# A nanobody against a Pseudomonas DUF1652 protein

The starting design is a nanobody that rests on two helical stretches and the neighboring loops of a DUF1652 domain-containing protein from Pseudomonas.

Target: MFLSALELRNIIESSFLPKRCQCTLSPDLSMTVKVFGDHQTDHVDLHVSGIDASHLNGCREINELIAGLRSDLAKQTTSQHYSLRSRAL

Starting nanobody: QVQLVESGGALVQPGGSLRLSCAASGFTSFDSLMRWYRQAPGKEREWVAGMLTTLNIISYEDSVKGRFTISRDDARNTVYLQMNSLKPEDTAVYYCNVLSKGSYWGQGTQVTVSS

The predicted pose of the binder on its target:
């Protein structure tokens, strides 16, 4: 494995700046990523758990993970917006 | 074949600045993770800073945040580490690393911070 847990966490957390991001890695290499809202609240804009970090051994895998998380963040925000509209009807 | 050559290491006083260079040849810098490591006497090698080139993601170890800056010159295929506000605990051999299809290391450059 070419990356330490410390390095991987720092890369992931830096990927969402200026948004605050919390990346935690368990001993079994299960990773959880939380991305918080811009308004200095405890509101979580994205929460993904159960990410298998044991296969993140190279630049390509890391790029793909980050791109996927960024896509999920965009979808989560859009989904929440549409859900609020549905409730108003 | 990938070759990495570090330069710029020197003896400086506390509070001083240095810029390290890592000249790379034999690869393109696109789609790579460019990193700086350091190893102090009697200690394990530790990660200092990294740049994920495809997504332009830059990360730093906590003890160097705000003091060190990683950057890149694509035209010269060179990675830099600007080190400001140097402390005696920054004394180490500094290594350049590139992770792409494989992991490639330079031979290191010595930085000594002492009065």
């Amino acid at each position: 494995m070419f990356l330490s847990a410390l390095e991987l966490r720092n890369i992931i957390e830096s990927s969402f700046l200026p948004k605050r991001c919390q990346c935690t890695l368990s001993p079994d290499l299960s990773m959880t990523v939380k991305v918080f809202g811009d308004h200095q609240t405890d509101h979580v804009d994205l929460h993904v758990s159960g990410i298998d970090a044991s296969h993140l051994n190279g630049c390509r895998e890391i790029n793909e993970l980050i791109a996927g998380l960024r896509s999920d963040l965009a979808k989560q925000t859009t989904s929440q917006h549409y859900s609020l509209r549905s409730r108003a009807l | 074949q990938v070759q990495l050559v570090e330069s710029g290491g020197a003896l400086v006083q506390p509070g001083g600045s240095l810029r390290l260079s890592c000249a790379a040849s034999g690869f393109t810098s696109f789609d790579s993770l460019m990193r700086w490591y350091r190893q102090a006497p009697g200690k394990e090698r530790e990660w200092v800073a990294g740049m994920l080139t495809t997504l332009n993601i830059i990360s730093y170890e906590d003890s160097v945040k705000g003091r060190f800056t990683i950057s890149r010159d694509d035209a010269r295929n060179t990675v830099y580490l600007q080190m400001n506000s140097l402390k005696p605990e920054d004394t180490a051999v500094y290594y350049c690393n590139v992770l792409s299809k494989g992991s490639y290391w330079g031979q290191g450059t010595q930085v000594t911070v002492s009065s």

Numbering runs sequentially along each chain, not by an antibody scheme. The binder's R35 and Y37 form polar bonds with target E7, while L33 and W47 pack nearby. CDR2 reaches both helical stretches, and CDR3 touches target F2 and G58. All structures and outcomes here are computational predictions, plausible but not measured in any experiment.

## D31F/L55F

D31 in CDR1 grazes target C59 and N63, and L55 in CDR2 packs against target I66. What happens when both become aromatic?

The candidate ranks far worse than the start, with no dependable pose. Either ring could be responsible.

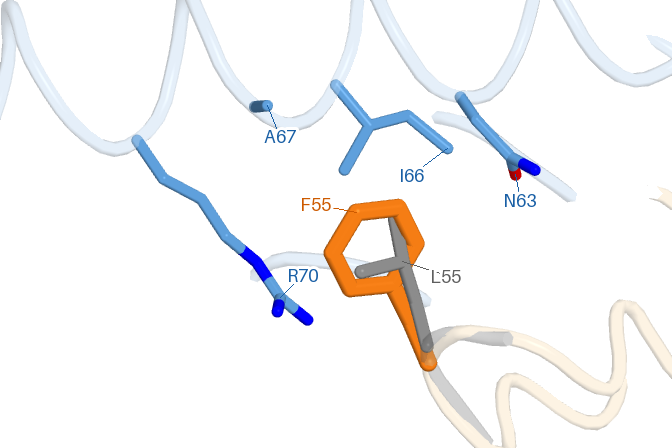
L55F near target N63, I66, A67 and R70, with the old side chain gray, the new one orange and target residues blue. Dashes in these pictures mark polar contacts in a single prediction; the text follows the consensus of the predictions, so the two can differ.

## L52Y/I57L/S103N

L52 touches target N63, I57 lies against target S14, S15 and I66, and S103 meets target F2. How do these substitutions fare?

They are predicted to be very harmful. The model cannot place the binder confidently, leaving the cause open.

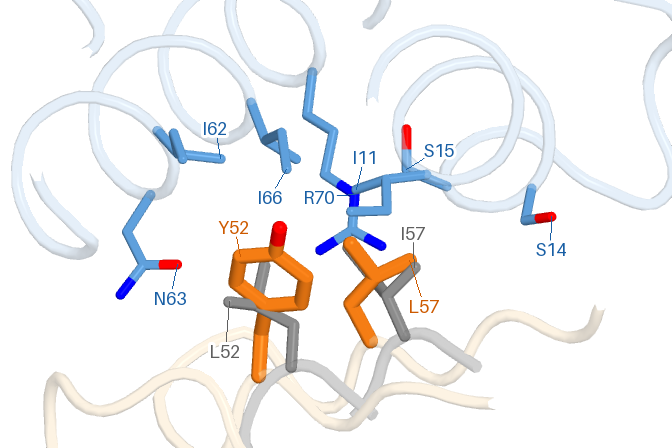
I57L and L52Y near target S14, S15, N63 and I66.

## D31S/L52I/T54R

D31 and T54 brush target N63, where L52 packs. What follows from removing an acid, moving a branch and adding a base?

The set is computed to be strongly unfavorable. No reliable pose emerges to explain why.

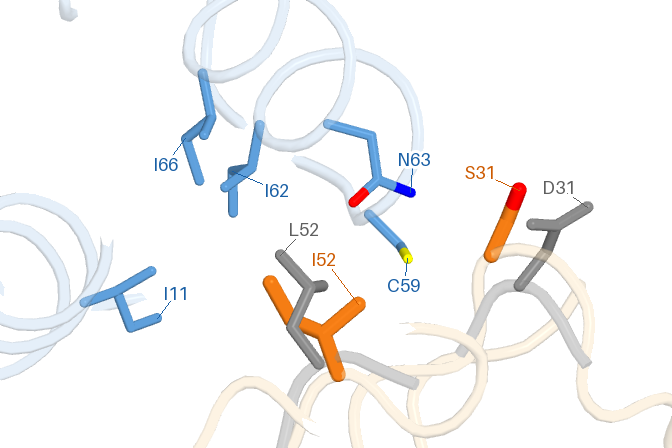
L52I and D31S, overlaid on the earlier pose, near target C59, I62 and N63.

## R35Y/T54V

R35 forms a salt bridge with target E7 and a hydrogen bond to the target F2 backbone. T54 skims target N63. Can tyrosine and valine stand in?

The candidate ranks much worse and lacks a convincing pose. Tyrosine cannot form the salt bridge, a plausible contributor.

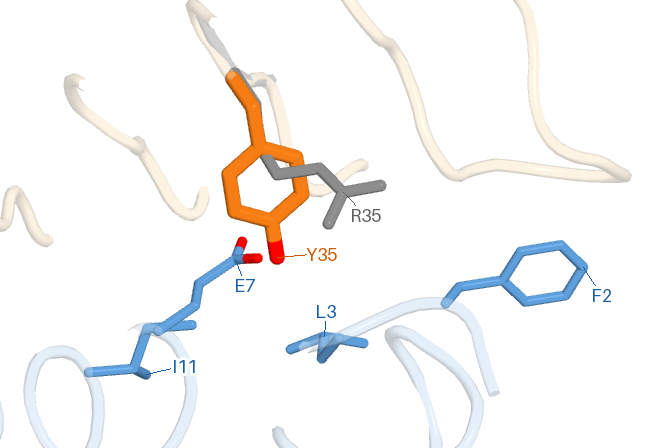
R35Y, overlaid on the earlier pose, near target F2 and E7.

## L55D/S59D/L99G

L55 covers target I66, S59 meets target N10 and I11, and L99 in CDR3 rests on target F2 and G58. How do two acids and a glycine compare?

They are predicted to be severely harmful, and the placement becomes uncertain. Removing leucines and putting charges beside hydrophobic residues may both cost packing.

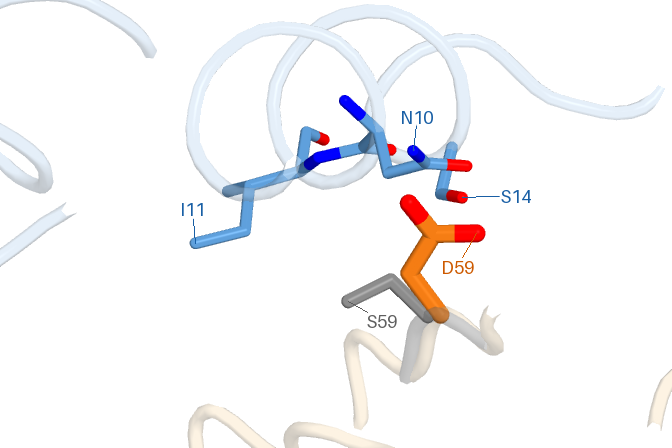
S59D, overlaid on the earlier pose, near target N10, I11 and S14.

## L52M/T54K/L99V

L52 packs on target N63, T54 grazes it, and L99 spans target F2 and G58. What do two longer side chains and a shorter one do?

The result ranks worse. The pose shifts: M52 meets target I62, K54 only brushes N63, and V99 keeps just F2. Binder L33 loses target L3 and I11, so weakened hydrophobic packing may be the cost.

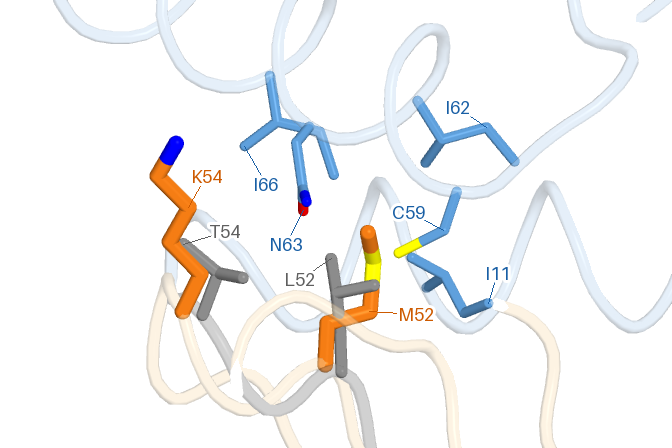
L52M and T54K near target I62, N63 and I66.

## R35L/S59R/L99Y

R35 pairs with target E7, S59 touches target N10 and I11, and L99 contacts target F2 and G58. Can the arginine move while position 99 gains a ring?

The combination is computed to be highly unfavorable, with no trustworthy pose. Losing the original salt bridge is one possible reason.

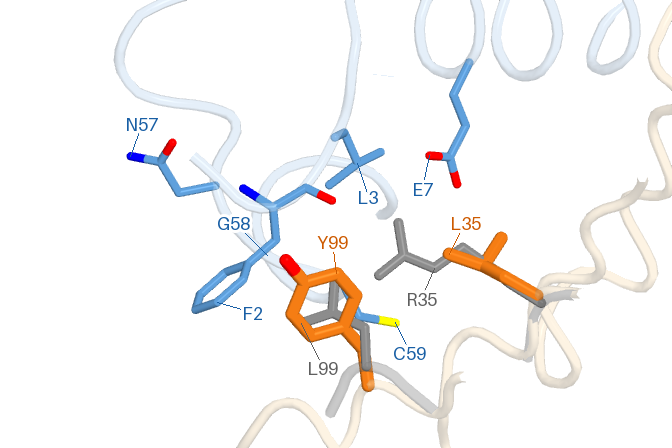
L99Y and R35L, overlaid on the earlier pose, near target F2, E7 and G58.

## L55F/S100E/K101S

L55 touches target I66, while S100 and K101 in CDR3 make no lasting contact. What comes of changing all three?

This candidate ranks better and becomes the running best. F55 spreads across target N63, I66, A67 and R70, E100 makes a backbone-to-backbone hydrogen bond with target C59, and S101 grazes the target. Binder L33 lets go of target L3, and L52 loosens from N63.

Broader packing and the new bond probably outweigh those losses, though no mutation is isolated. The earlier D31F/L55F result may reflect D31F or the absence of these CDR3 changes.

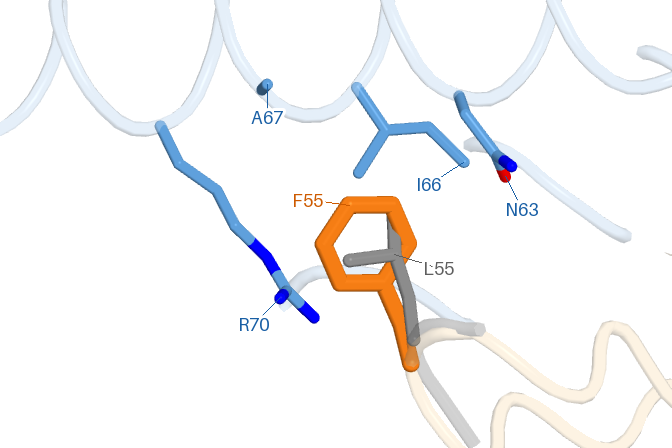
L55F near target N63, I66, A67 and R70.

## F30H/S59T

F30 in CDR1 has no steady target contact, and S59 now packs only on target N10. How do histidine and threonine fare?

The pair is predicted to be helpful and joins the running best. T59 reaches target I11 as well as N10, although binder I57 loses target I66. Threonine's extra methyl plausibly suits I11. H30 makes no steady contact, but could act indirectly.

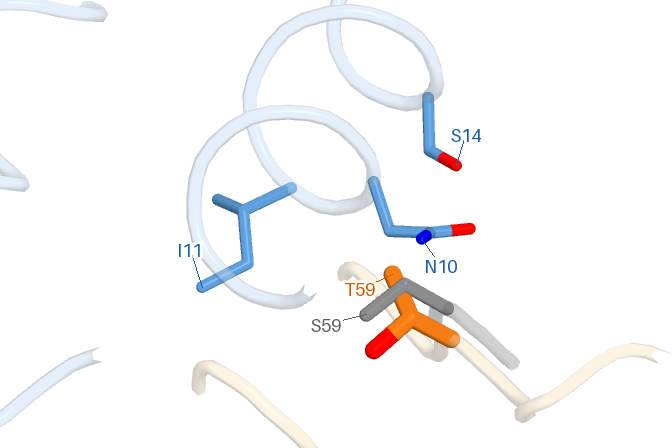
S59T near target N10, I11 and S14.

## L52I/I57L/T59S

L52 now skims target I11 and the helix around N63. I57 packs on target S14 and S15, and T59 on target N10 and I11. Do close chemical relatives serve?

They rank far worse than the running best. Positions 52 and 57 keep their contacts, but S59 loses I11 and binder W47 loses target L6. These modest losses only partly explain the drop.

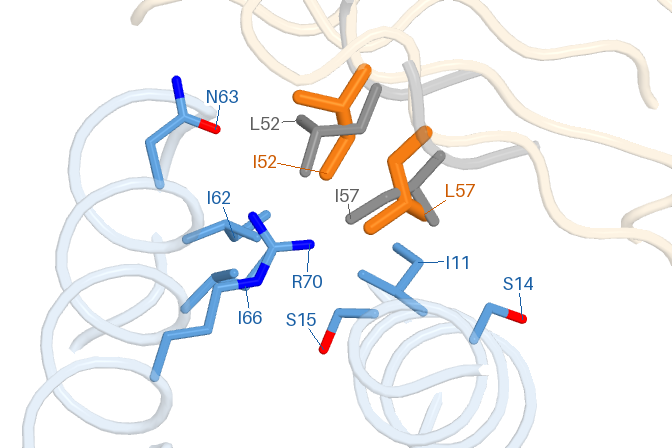
I57L and L52I near target S14, S15, N63 and I66.

## I57F/I58L

In CDR2, I57 lies on target S14 and S15, and I58 brushes S14. What do a ring and a shifted branch bring?

The pair is computed to be very unfavorable. F57 trades S14 for target I66, L58 still brushes S14, and binder F55 loses target R70. The new ring may disturb F55, since both rest on I66.

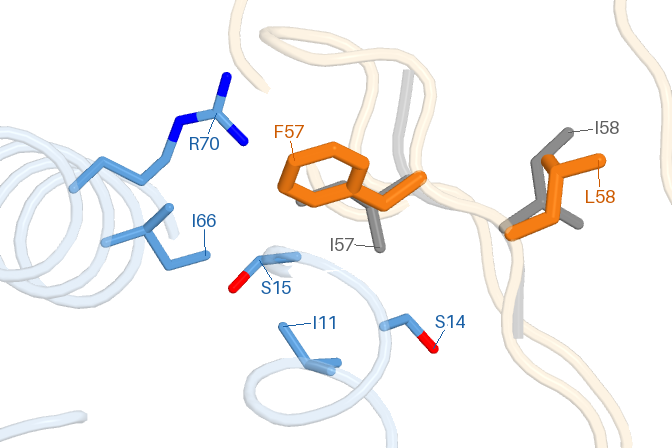
I57F and I58L near target S14, S15, I66 and R70.

## R35D/T59S

R35 bonds to target E7 and F2, and T59 packs on target N10 and I11. What if the charge reverses and the methyl goes?

The mutations are predicted to be very harmful, and no credible pose remains. Aspartate would be expected to repel E7.

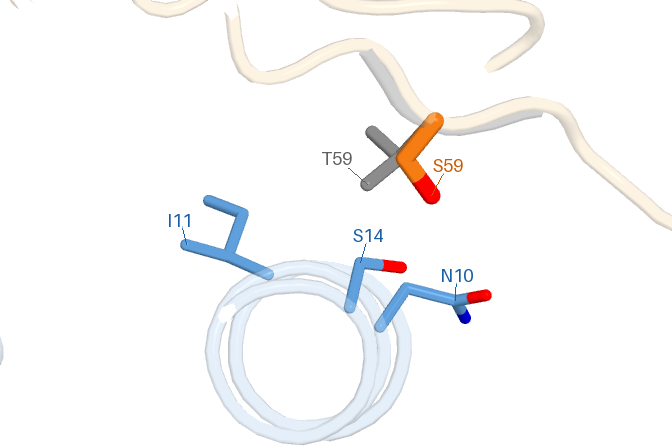
T59S, overlaid on the earlier pose, near target N10, I11 and S14.

## R35T/F55Y

R35 holds target E7 and F2, while F55 covers target N63, I66, A67 and R70. How do two hydroxyl-bearing replacements compare?

The candidate ranks worse. T35 scarcely reaches E7, and Y55 gains a hydrogen bond to the N63 backbone but loses A67. The new bond apparently cannot offset the missing salt bridge and other contacts.

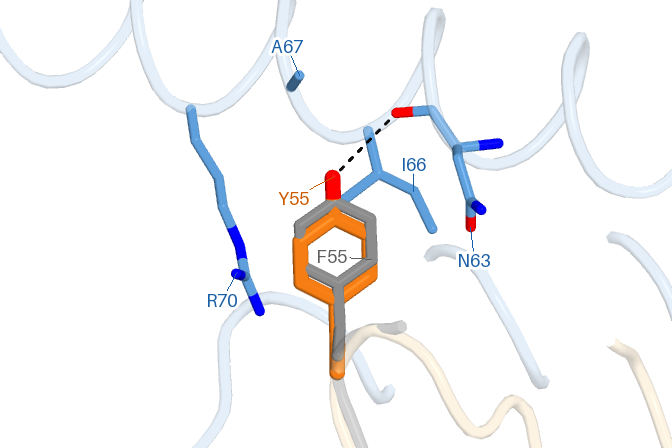
F55Y near target N63, I66, A67 and R70.

## L52Y/T54S

L52 lightly touches the target helix around N63, and T54 now packs on and hydrogen-bonds to N63. What happens when one grows and the other shrinks?

The change is computed to be strongly unfavorable. Y52 packs along that helix and bonds to the target C59 and N63 backbones. However, S54 barely reaches N63, and binder E100 loses its bond to C59. The tyrosine may displace more useful interactions than it adds.

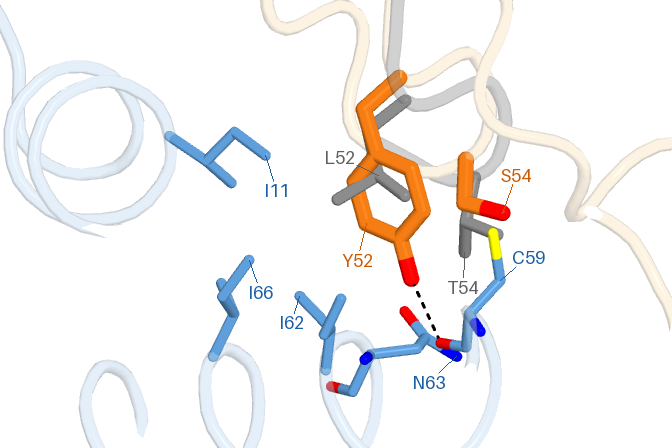
L52Y and T54S near target C59, I62, N63 and I66.

## T59E/L99Y

T59 meets target N10 and I11, and L99 now covers target F2, L3 and G58. How do glutamate and tyrosine fare?

They rank far worse, without a dependable pose. A charge beside I11 or crowding near G58 could be responsible.

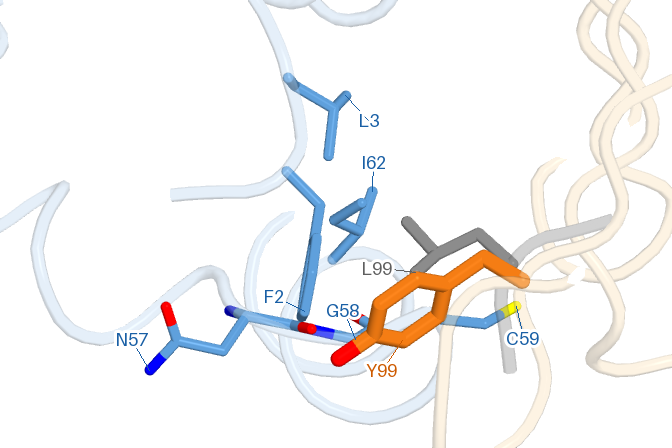
L99Y, overlaid on the earlier pose, near target F2, L3 and G58.

## L52F/I57L

L52 sits loosely between target I11 and the N63 helix, and I57 touches target S14 and S15. What do phenylalanine and leucine do here?

They are predicted to be very harmful. F52 packs on target I11, C59, I62 and N63, but L57 loses S14 and binder T59 loses I11. Filling this space may unsettle neighboring residues.

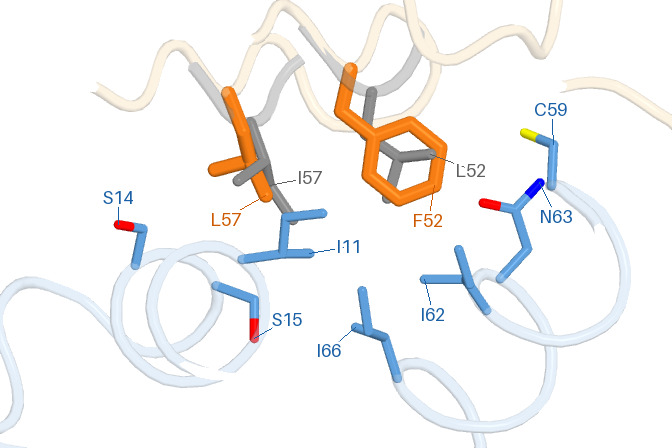
L52F and I57L near target I11, S14, S15, I62 and N63.

## S29V/T59S/S101R

S29 in CDR1 has no steady contact, T59 packs on target N10 and I11, and S101 grazes target N57. How does this trio compare?

It ranks worse. V29 stays uninvolved, and R101 only brushes target F2 and N57. Binder I57 regains target I66 and the I58 backbone bonds to target S14, but S59 loses I11 and F55 loses target R70. Those losses may outweigh the gains.

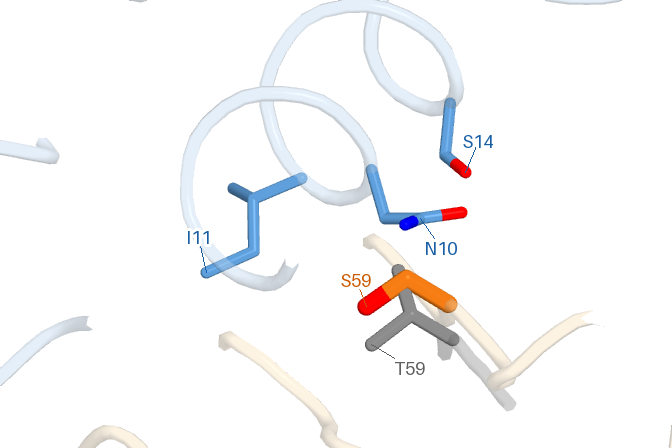
T59S near target N10, I11 and S14.

## The final design and the target's preferences

The overall best carries F30H/L55F/S59T/S100E/K101S. It ranks far better than the start, and its predicted interface is moderately confident.

Final nanobody: QVQLVESGGALVQPGGSLRLSCAASGFTSHDSLMRWYRQAPGKEREWVAGMLTTFNIITYEDSVKGRFTISRDDARNTVYLQMNSLKPEDTAVYYCNVLESGSYWGQGTQVTVSS

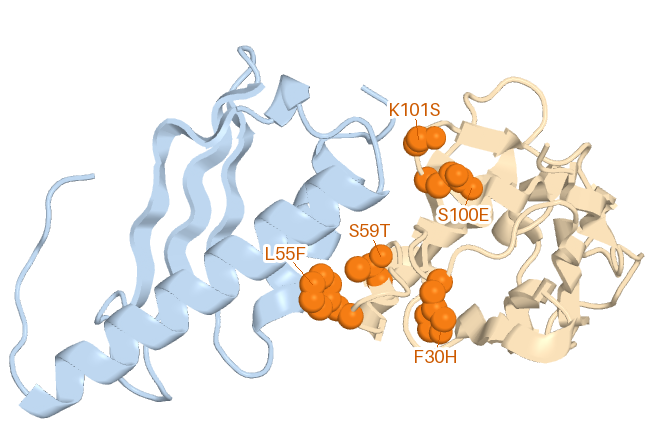
The final complex, with the target pale blue, the binder pale orange and side chains that differ from the start as orange spheres.

Mutations always came in groups, so preferences at single positions are inferences. The predictions favor a positive R35 and a hydrogen-bonding Y37 facing target E7, flanked by hydrophobic L33 and W47. In CDR2, they favor T54 bonding to target N63, an aromatic F55 across N63, I66, A67 and R70, and branched I57 and T59 against the stretch from target N10 to S15. In CDR3, they favor L99 on target F2, L3 and G58, a small S103 beside F2, and a backbone bond from position 100 to target C59.

The predictions argue against replacing R35, L52, I57 or L99, even with close relatives, and against a charge at binder position 59. Added contacts, such as those from a ring at 52, bring no predicted benefit in candidates that also lose established ones.